User: The target is a RICIN domain-containing protein from Saccharothrix, possibly just one domain of it.

Target sequence: MRRPFLTLAVVGGMMLALVSQSGAAIAQSGERLNADYKIRNYATDQFLDSRGTGEVYTNPYYDSRNQEWELVDPQNGAVKIRNVETGMVLDSRGTGEVYTNPDFGDSRNQLWWIGDEDGRGFKVQNVATGMYLDARDSGEVYTNPDYESNNQRWVFHYLRG

Starting minibinder: MSDRRPPKVSYERRNEDGEPEWVDVPIEDIAEDDPEATAAAVEAVRRAHGIPLDNVLISFPLPRFRR

A model of the two together, with the target as the first chain:
Amino acid sequence: MRRPFLTLAVVGGMMLALVSQSGAAIAQSGERLNADYKIRNYATDQFLDSRGTGEVYTNPYYDSRNQEWELVDPQNGAVKIRNVETGMVLDSRGTGEVYTNPDFGDSRNQLWWIGDEDGRGFKVQNVATGMYLDARDSGEVYTNPDYESNNQRWVFHYLRG
Amino acid sequence: MSDRRPPKVSYERRNEDGEPEWVDVPIEDIAEDDPEATAAAVEAVRRAHGIPLDNVLISFPLPRFRR
Repeated sequence: MRRPFLTLAVVGGMMLALVSQSGAAIAQSGERLNADYKIRNYATDQFLDSRGTGEVYTNPYYDSRNQEWELVDPQNGAVKIRNVETGMVLDSRGTGEVYTNPDFGDSRNQLWWIGDEDGRGFKVQNVATGMYLDARDSGEVYTNPDYESNNQRWVFHYLRG
Repeated sequence: MSDRRPPKVSYERRNEDGEPEWVDVPIEDIAEDDPEATAAAVEAVRRAHGIPLDNVLISFPLPRFRR
């Protein structure tokens, strides 16, 4: 794809833009994979958030890469969920603790099924443990068994691809 | 996706306790890479709900993952 060319001319206080569309590419196929999202808990209206320590929590909306996540490395219908700011991936173990870690490449603890969508968003299930991403009003994030609970429903807000 | 849900425009507002909350508004289906359609959908929700443009997000169904 060729880059678009943009020529701007100002006439009588109006911006007159002349645009030549060539070579500009936004990769659309697989956009949801390798696209950036904000991930909102349906029950709490807080956004999945992480920092360089690997701690994972939810916070109210704010414009930060710490609240931006990329779906990457699809394997057998599961994906890794990478924090855009830290480059670390969402990870969990049998205790139900949730954190981010460096991508180890072959850990099922770093793979998640995103599915069971309804009007409240998606369930997010750890491949290794079978447990579901969950949060409460305090901002704490963990995994739990499958509950019929809005706290286990996550809305994926598309940002960019 | 075999069971397609509509895309949604979502916006932040303050509840009676002054805490943020998010409202999800289903919209007519639009192409994910169509900025004019996205802007028109956001504008329609803004008018209908009397909201500012700030803190407005959109969501689409995720693609199916292949094996």

All structures and binding outcomes here are computed, and none has been measured.

The first substitution is S to M at position 59, where the binder's serine grazes target V155 through Y158. For predicted binding, is this an upgrade or a downgrade?

Model: A downgrade, so the starting design remains the parent. Methionine rests against target V155 and the binder shifts, suggesting that this strand position has little room.

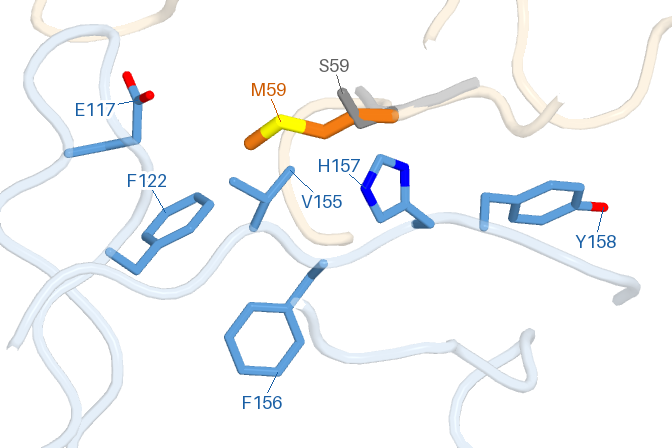
S to M at position 59 near target V155 through Y158, with the old side chain gray, the new one orange and target residues blue. Only one of the repeated predictions is pictured each time, with dashes for its possible hydrogen bonds; the discussion ignores those that don't recur across predictions.

User: How is P to W at position 63 predicted to fare? This loop proline has no lasting target contact.

Model: It fares worse. Tryptophan finds no steady partner either. Binder F65 gains target L71 but loses L33 and G77, while binder L62 loses target Y37. Proline may hold this loop in shape.

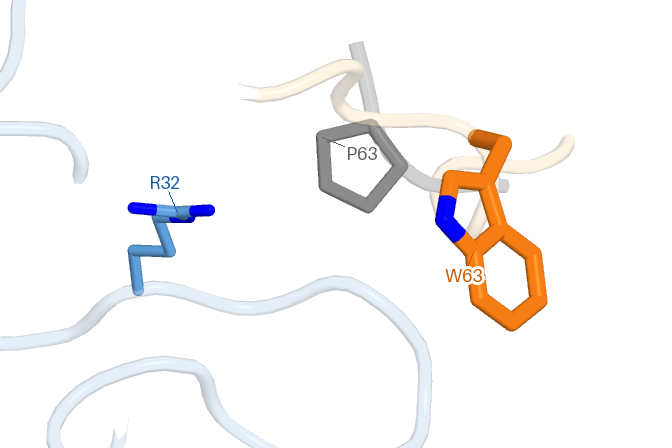
P to W at position 63, with target R32.

User: Binder L62 nestles against target Y37, L71, I114, F122 and F156. Does predicted binding rise after L to S at position 62?

Model: No, it stays flat. Serine only brushes target F122, but the binder resettles, bringing its P63 against F122 and adding hydrogen bonds to target E117 and H157. These may offset the lost hydrophobic contact.

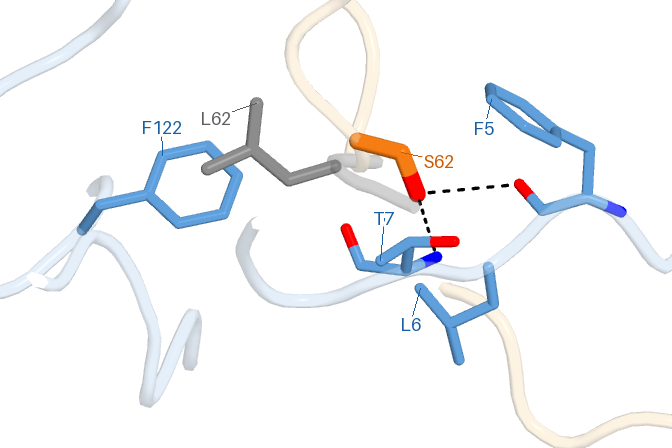
L to S at position 62 near target F122, with the old binder overlaid on the new pose.

User: Binder W22 lies against target R40, D45, F47 and Y61, its backbone hydrogen-bonding to D45. Would W to Q at position 22 make a stronger or weaker candidate?

Model: Far weaker, it seems, with no reliable placement predicted. Polar glutamine probably cannot replace a broad ring on this partly aromatic surface.

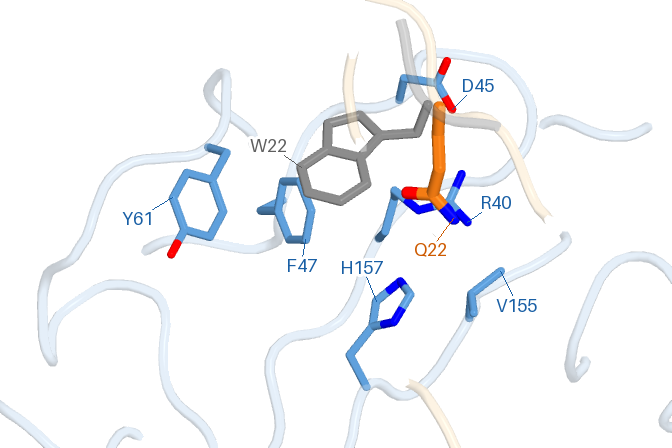
W to Q at position 22, overlaid on the earlier pose near target R40, D45, F47 and Y61.

User: Next come F to L at position 60 and P to G at position 63. F60 touches target Y158, while P63 has no steady partner. Is this variant a stronger predicted binder than the parent?

Model: No, much weaker, and its docking is uncertain. Losing the aromatic ring or loosening the loop could be responsible; the pair cannot be separated.

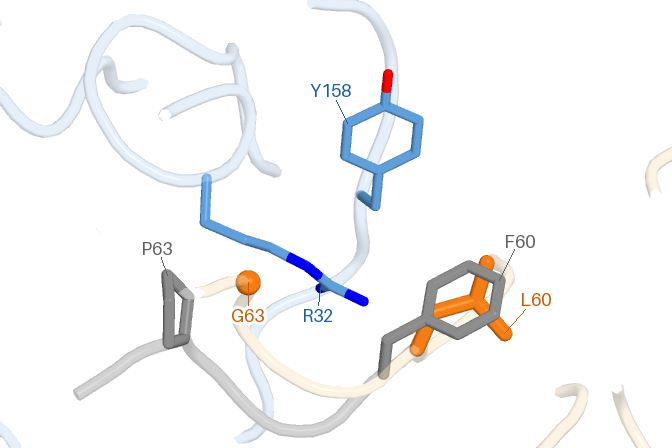
F to L at position 60 and P to G at position 63, overlaid on the earlier pose near target R32 and Y158.

User: How does S to L at position 59 look for predicted binding? This is the serine skimming target V155 through Y158.

Model: Very poor, with no dependable binding arrangement. As with methionine, a larger side chain probably crowds the target's strand.

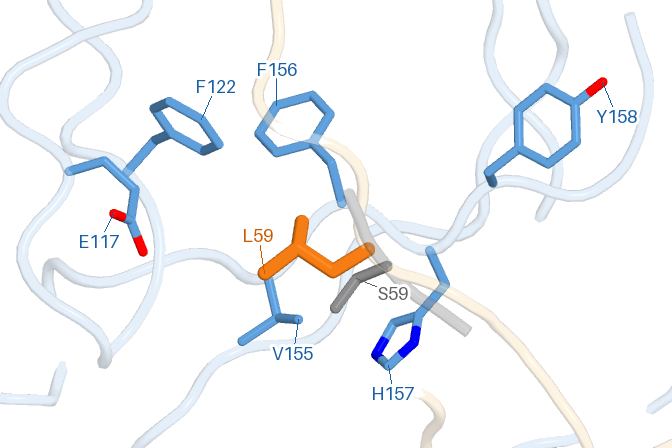
S to L at position 59, near target V155 through Y158.

User: Binder I58 forms a backbone hydrogen bond with the backbone of target Y158. Is I to L at position 58 a predicted upgrade or downgrade?

Model: An upgrade, and this becomes the parent. Leucine keeps that bond, and its backbone adds one to target H157. Moving the side chain's branch outward may let the strands settle together better.

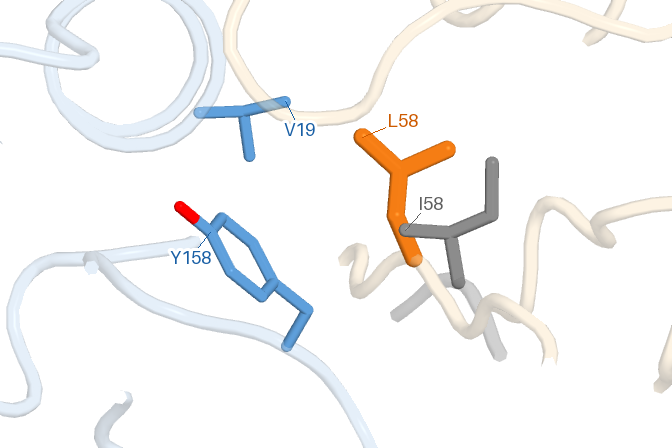
I to L at position 58, with target V19 and Y158.

User: How does R to Q at position 5, with E to P at position 32, fare in prediction? R5 touches target E117 and D118, and E32 touches target Y158.

Model: It fares better, and both are carried forward. Q5 keeps those neighbors, reaches target G119 and hydrogen-bonds through its backbone to E117. P32 stays against target Y158 and may stiffen its own loop. Binder L62 loses target L71. Neither substitution can be credited alone.

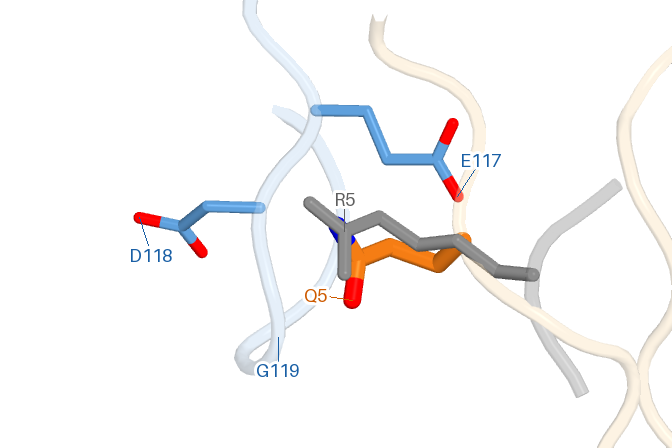
R to Q at position 5, beside target E117, D118 and G119.

User: Does predicted binding rise after I to G at position 51, a loop site without steady target contact?

Model: Yes, it rises, giving a new parent. The pose moves, but glycine has no steady partner either, so the contacts do not explain the gain.

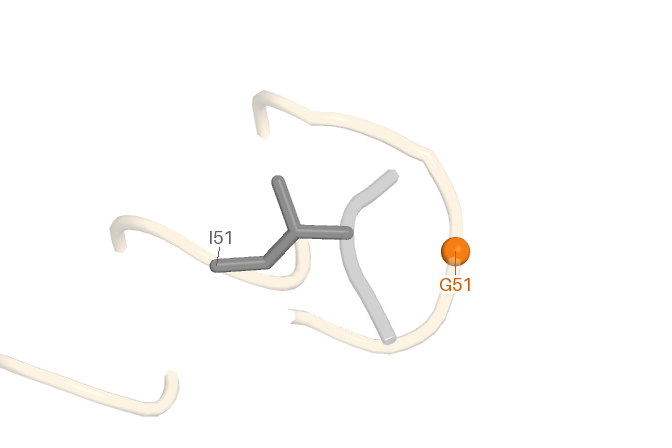
I to G at position 51, with the old binder overlaid on the new pose and no target residue close enough to draw.

User: Binder S10 lightly touches target R40 and H157. Would S to T at position 10 make a stronger or weaker candidate?

Model: Much weaker, the prediction suggests. Threonine presses against target H157 and the binder moves. Even an added methyl group may be too much here.

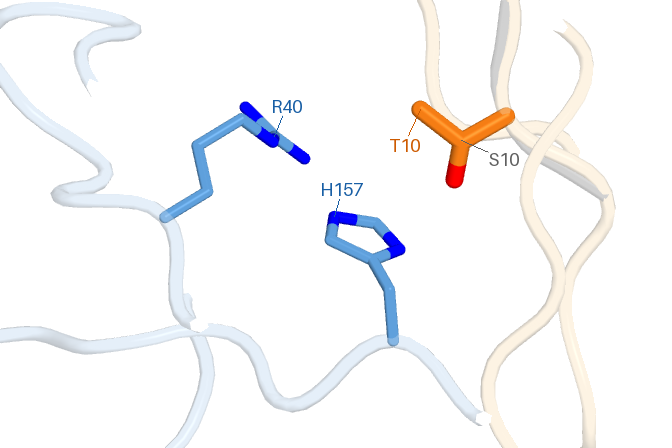
S to T at position 10 near target R40 and H157, with the old binder overlaid on the new pose.

User: Does L to M at position 58 give a stronger predicted binder? Leucine's backbone pairs with target Y158.

Model: No, equivalent, so leucine stays. Methionine preserves the pairing and, like leucine, lacks isoleucine's branch near the backbone, which may explain the tie.

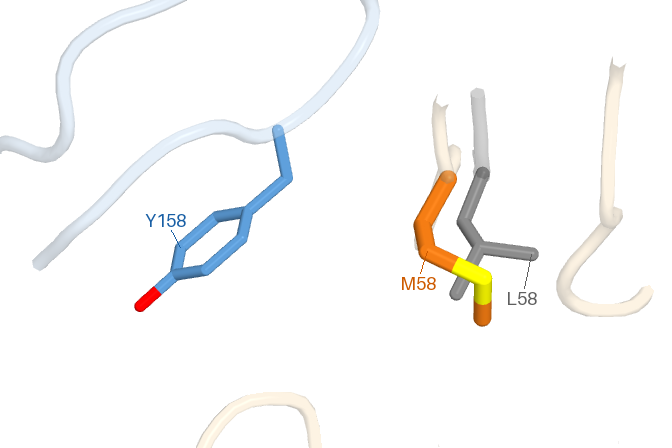
L to M at position 58, beside target Y158.

User: How do P to M at position 20 and F to L at position 65 look together? P20 grazes target D45 and P60. F65 contacts target L33, G77 and V79, with a backbone bond to G77.

Model: Unremarkable, with predicted binding unchanged. M20 has no steady contact. L65 loses target G77 but keeps L33 and V79 and adds I114, while binder R67 reaches target W113. The gains may balance the losses.

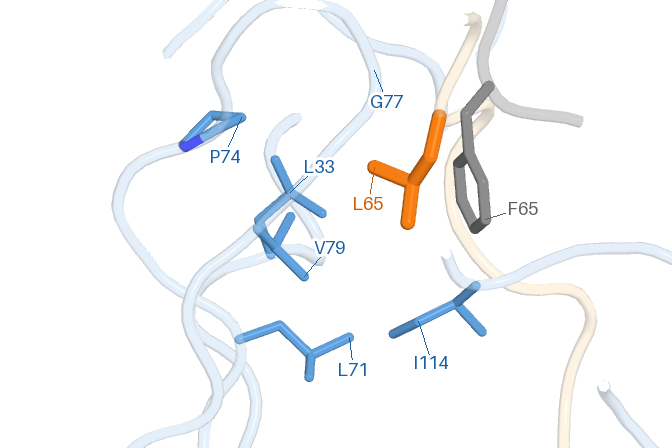
F to L at position 65, near target L33, G77, V79 and I114.

User: Binder N55 leans on target Y61. Is N to E at position 55 a predicted upgrade or downgrade?

Model: Neither; a sideways move. Glutamate adds a hydrogen bond to target Y61, and binder Q5 adds one to target G119. However, binder S2 and D3 lose theirs to target E117, perhaps cancelling the benefit.

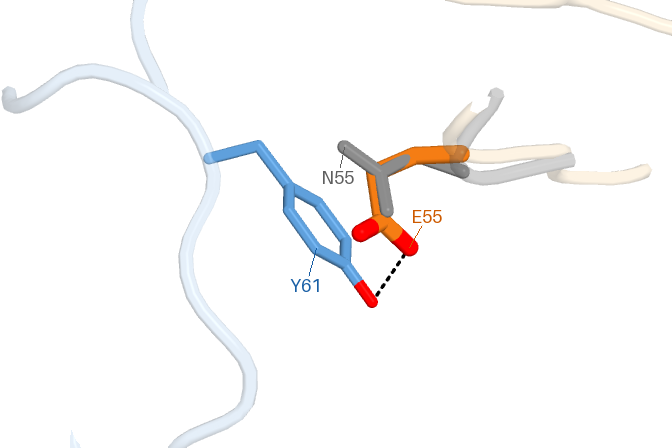
N to E at position 55, beside target Y61.

User: How is W to F at position 22 expected to fare? Tryptophan covers target R40, D45, F47 and Y61.

Model: About equally, so tryptophan stays. Phenylalanine keeps those contacts and the backbone bond to target D45. Given the glutamine result, an aromatic face seems to be what counts.

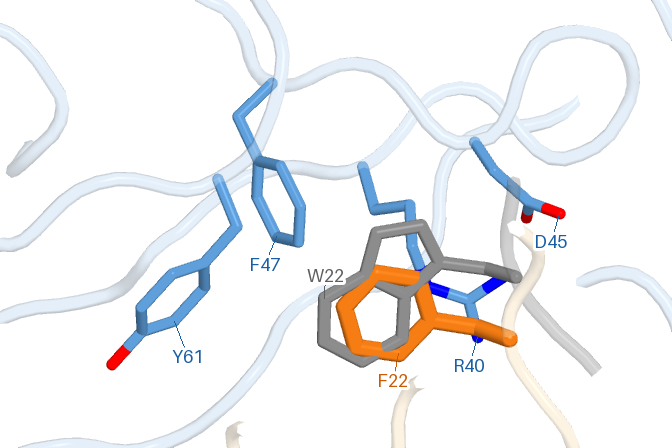
W to F at position 22, against target R40, D45, F47 and Y61.

User: Binder L62 now contacts target Y37, F122 and F156. Does predicted binding rise after L to K at position 62?

Model: No, it falls. Lysine merely skims target Y37, binder F65 loses target L33 and G77, and binder D3 loses target E117. Since serine was tolerated in an earlier parent, the trouble may be a long, charged side chain beside this hydrophobic patch.

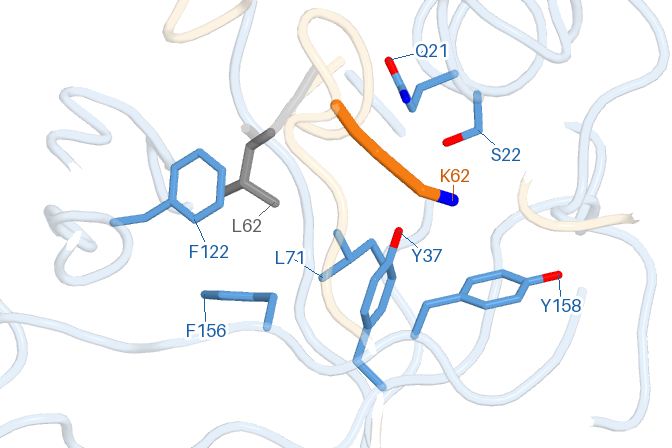
L to K at position 62, near target Y37, F122 and F156.

User: Would Q to N at position 5 with W to L at position 22 make a stronger or weaker candidate? Q5 touches target E117 through G119, and W22 touches target R40, D45, F47 and Y61.

Model: Weaker, by prediction. N5 hydrogen-bonds to target E117 but loses G119, and L22 loses target Y61. Binder S2 and D3 also release target E117. The missing ring is a plausible cause, though either substitution could contribute.

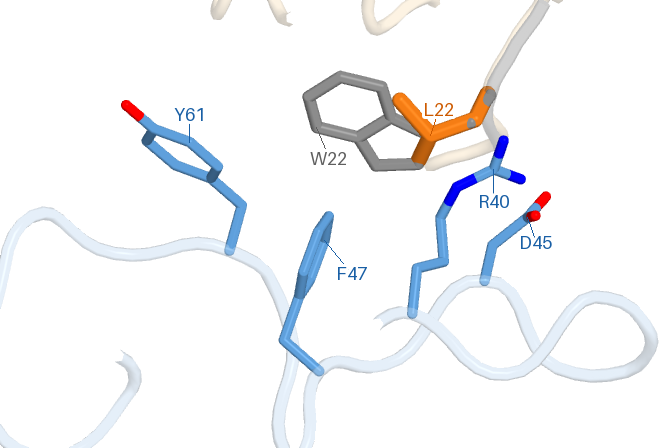
W to L at position 22, near target R40, D45, F47 and Y61.

User: Binder R4 just brushes target E117. Does R to P at position 4 give a stronger predicted binder?

Model: No, equivalent. Proline makes no steady contact. Binder D3 loses its backbone bond to target E117 while binder Q5 gains one to the backbone of target G119, apparently an even trade.

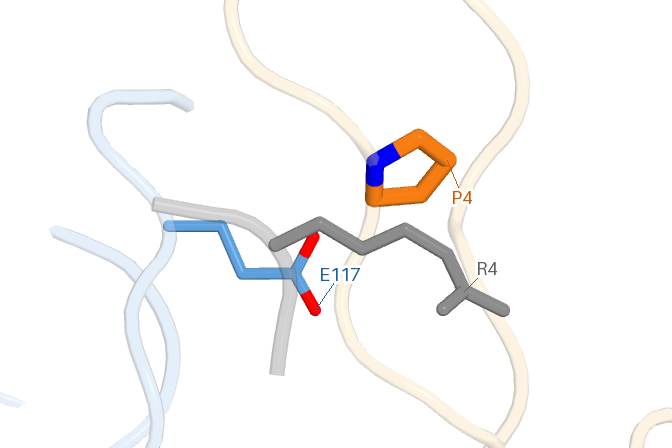
R to P at position 4, near target E117.

User: How do S to F at position 2 and R to K at position 67 look? S2 hydrogen-bonds to the backbone of target E117, and R67 rests on target N76.

Model: Predicted binding is essentially unchanged, and the parent stays. F2 has no steady partner, K67 only grazes target P74 through G77, and binder D3 loses target E117. These terminal contacts seem to contribute little.

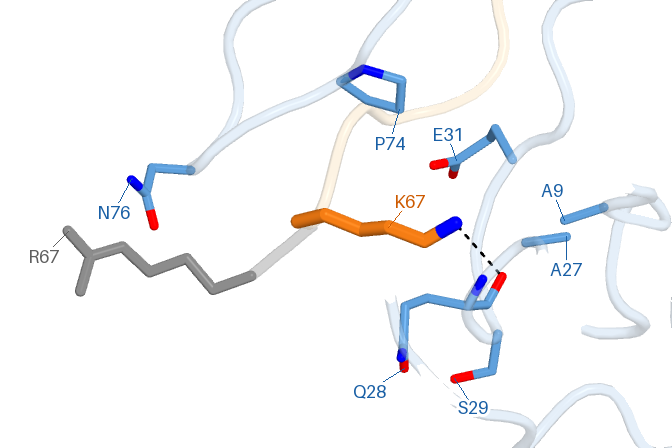
R to K at position 67 near target P74 and N76, with the old binder overlaid on the new pose.

User: Which design comes out best, and what does this target want?

Model: The best combines R to Q at position 5, E to P at position 32, I to G at position 51 and I to L at position 58. It is predicted to bind far better than the start, with a confidently modelled interface.

Final sequence: MSDRQPPKVSYERRNEDGEPEWVDVPIEDIAPDDPEATAAAVEAVRRAHGGPLDNVLLSFPLPRFRR

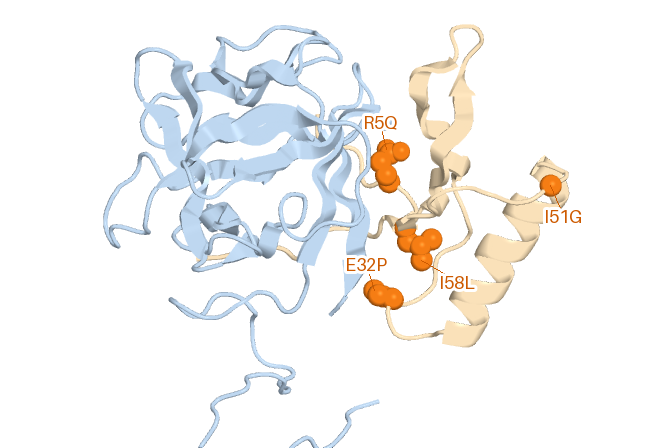
The final complex, with the target pale blue, the binder pale orange and side chains differing from the start as orange spheres.

The predictions favor an aromatic residue at binder position 22, covering target F47 and Y61, and leucine or methionine at binder position 58, pairing by its backbone with target Y158. They favor small serines at binder positions 10 and 59 beside target H157; in the final model, binder S59 hydrogen-bonds to target H157 and the F156 backbone.

They also support keeping binder Q5 with P32, along with G51, F60 and P63, although F60 is never changed alone. Binder L62 and F65 cover hydrophobic target patches but allow some variation. Binder D24's salt bridge to target R40 and binder L57's contacts with target F47, Y61 and H157 are present in both the starting and final models, but go untested.

On the binder, the predictions argue against extra bulk at positions 10 and 59, glutamine at 22, lysine at 62 and tryptophan at 63.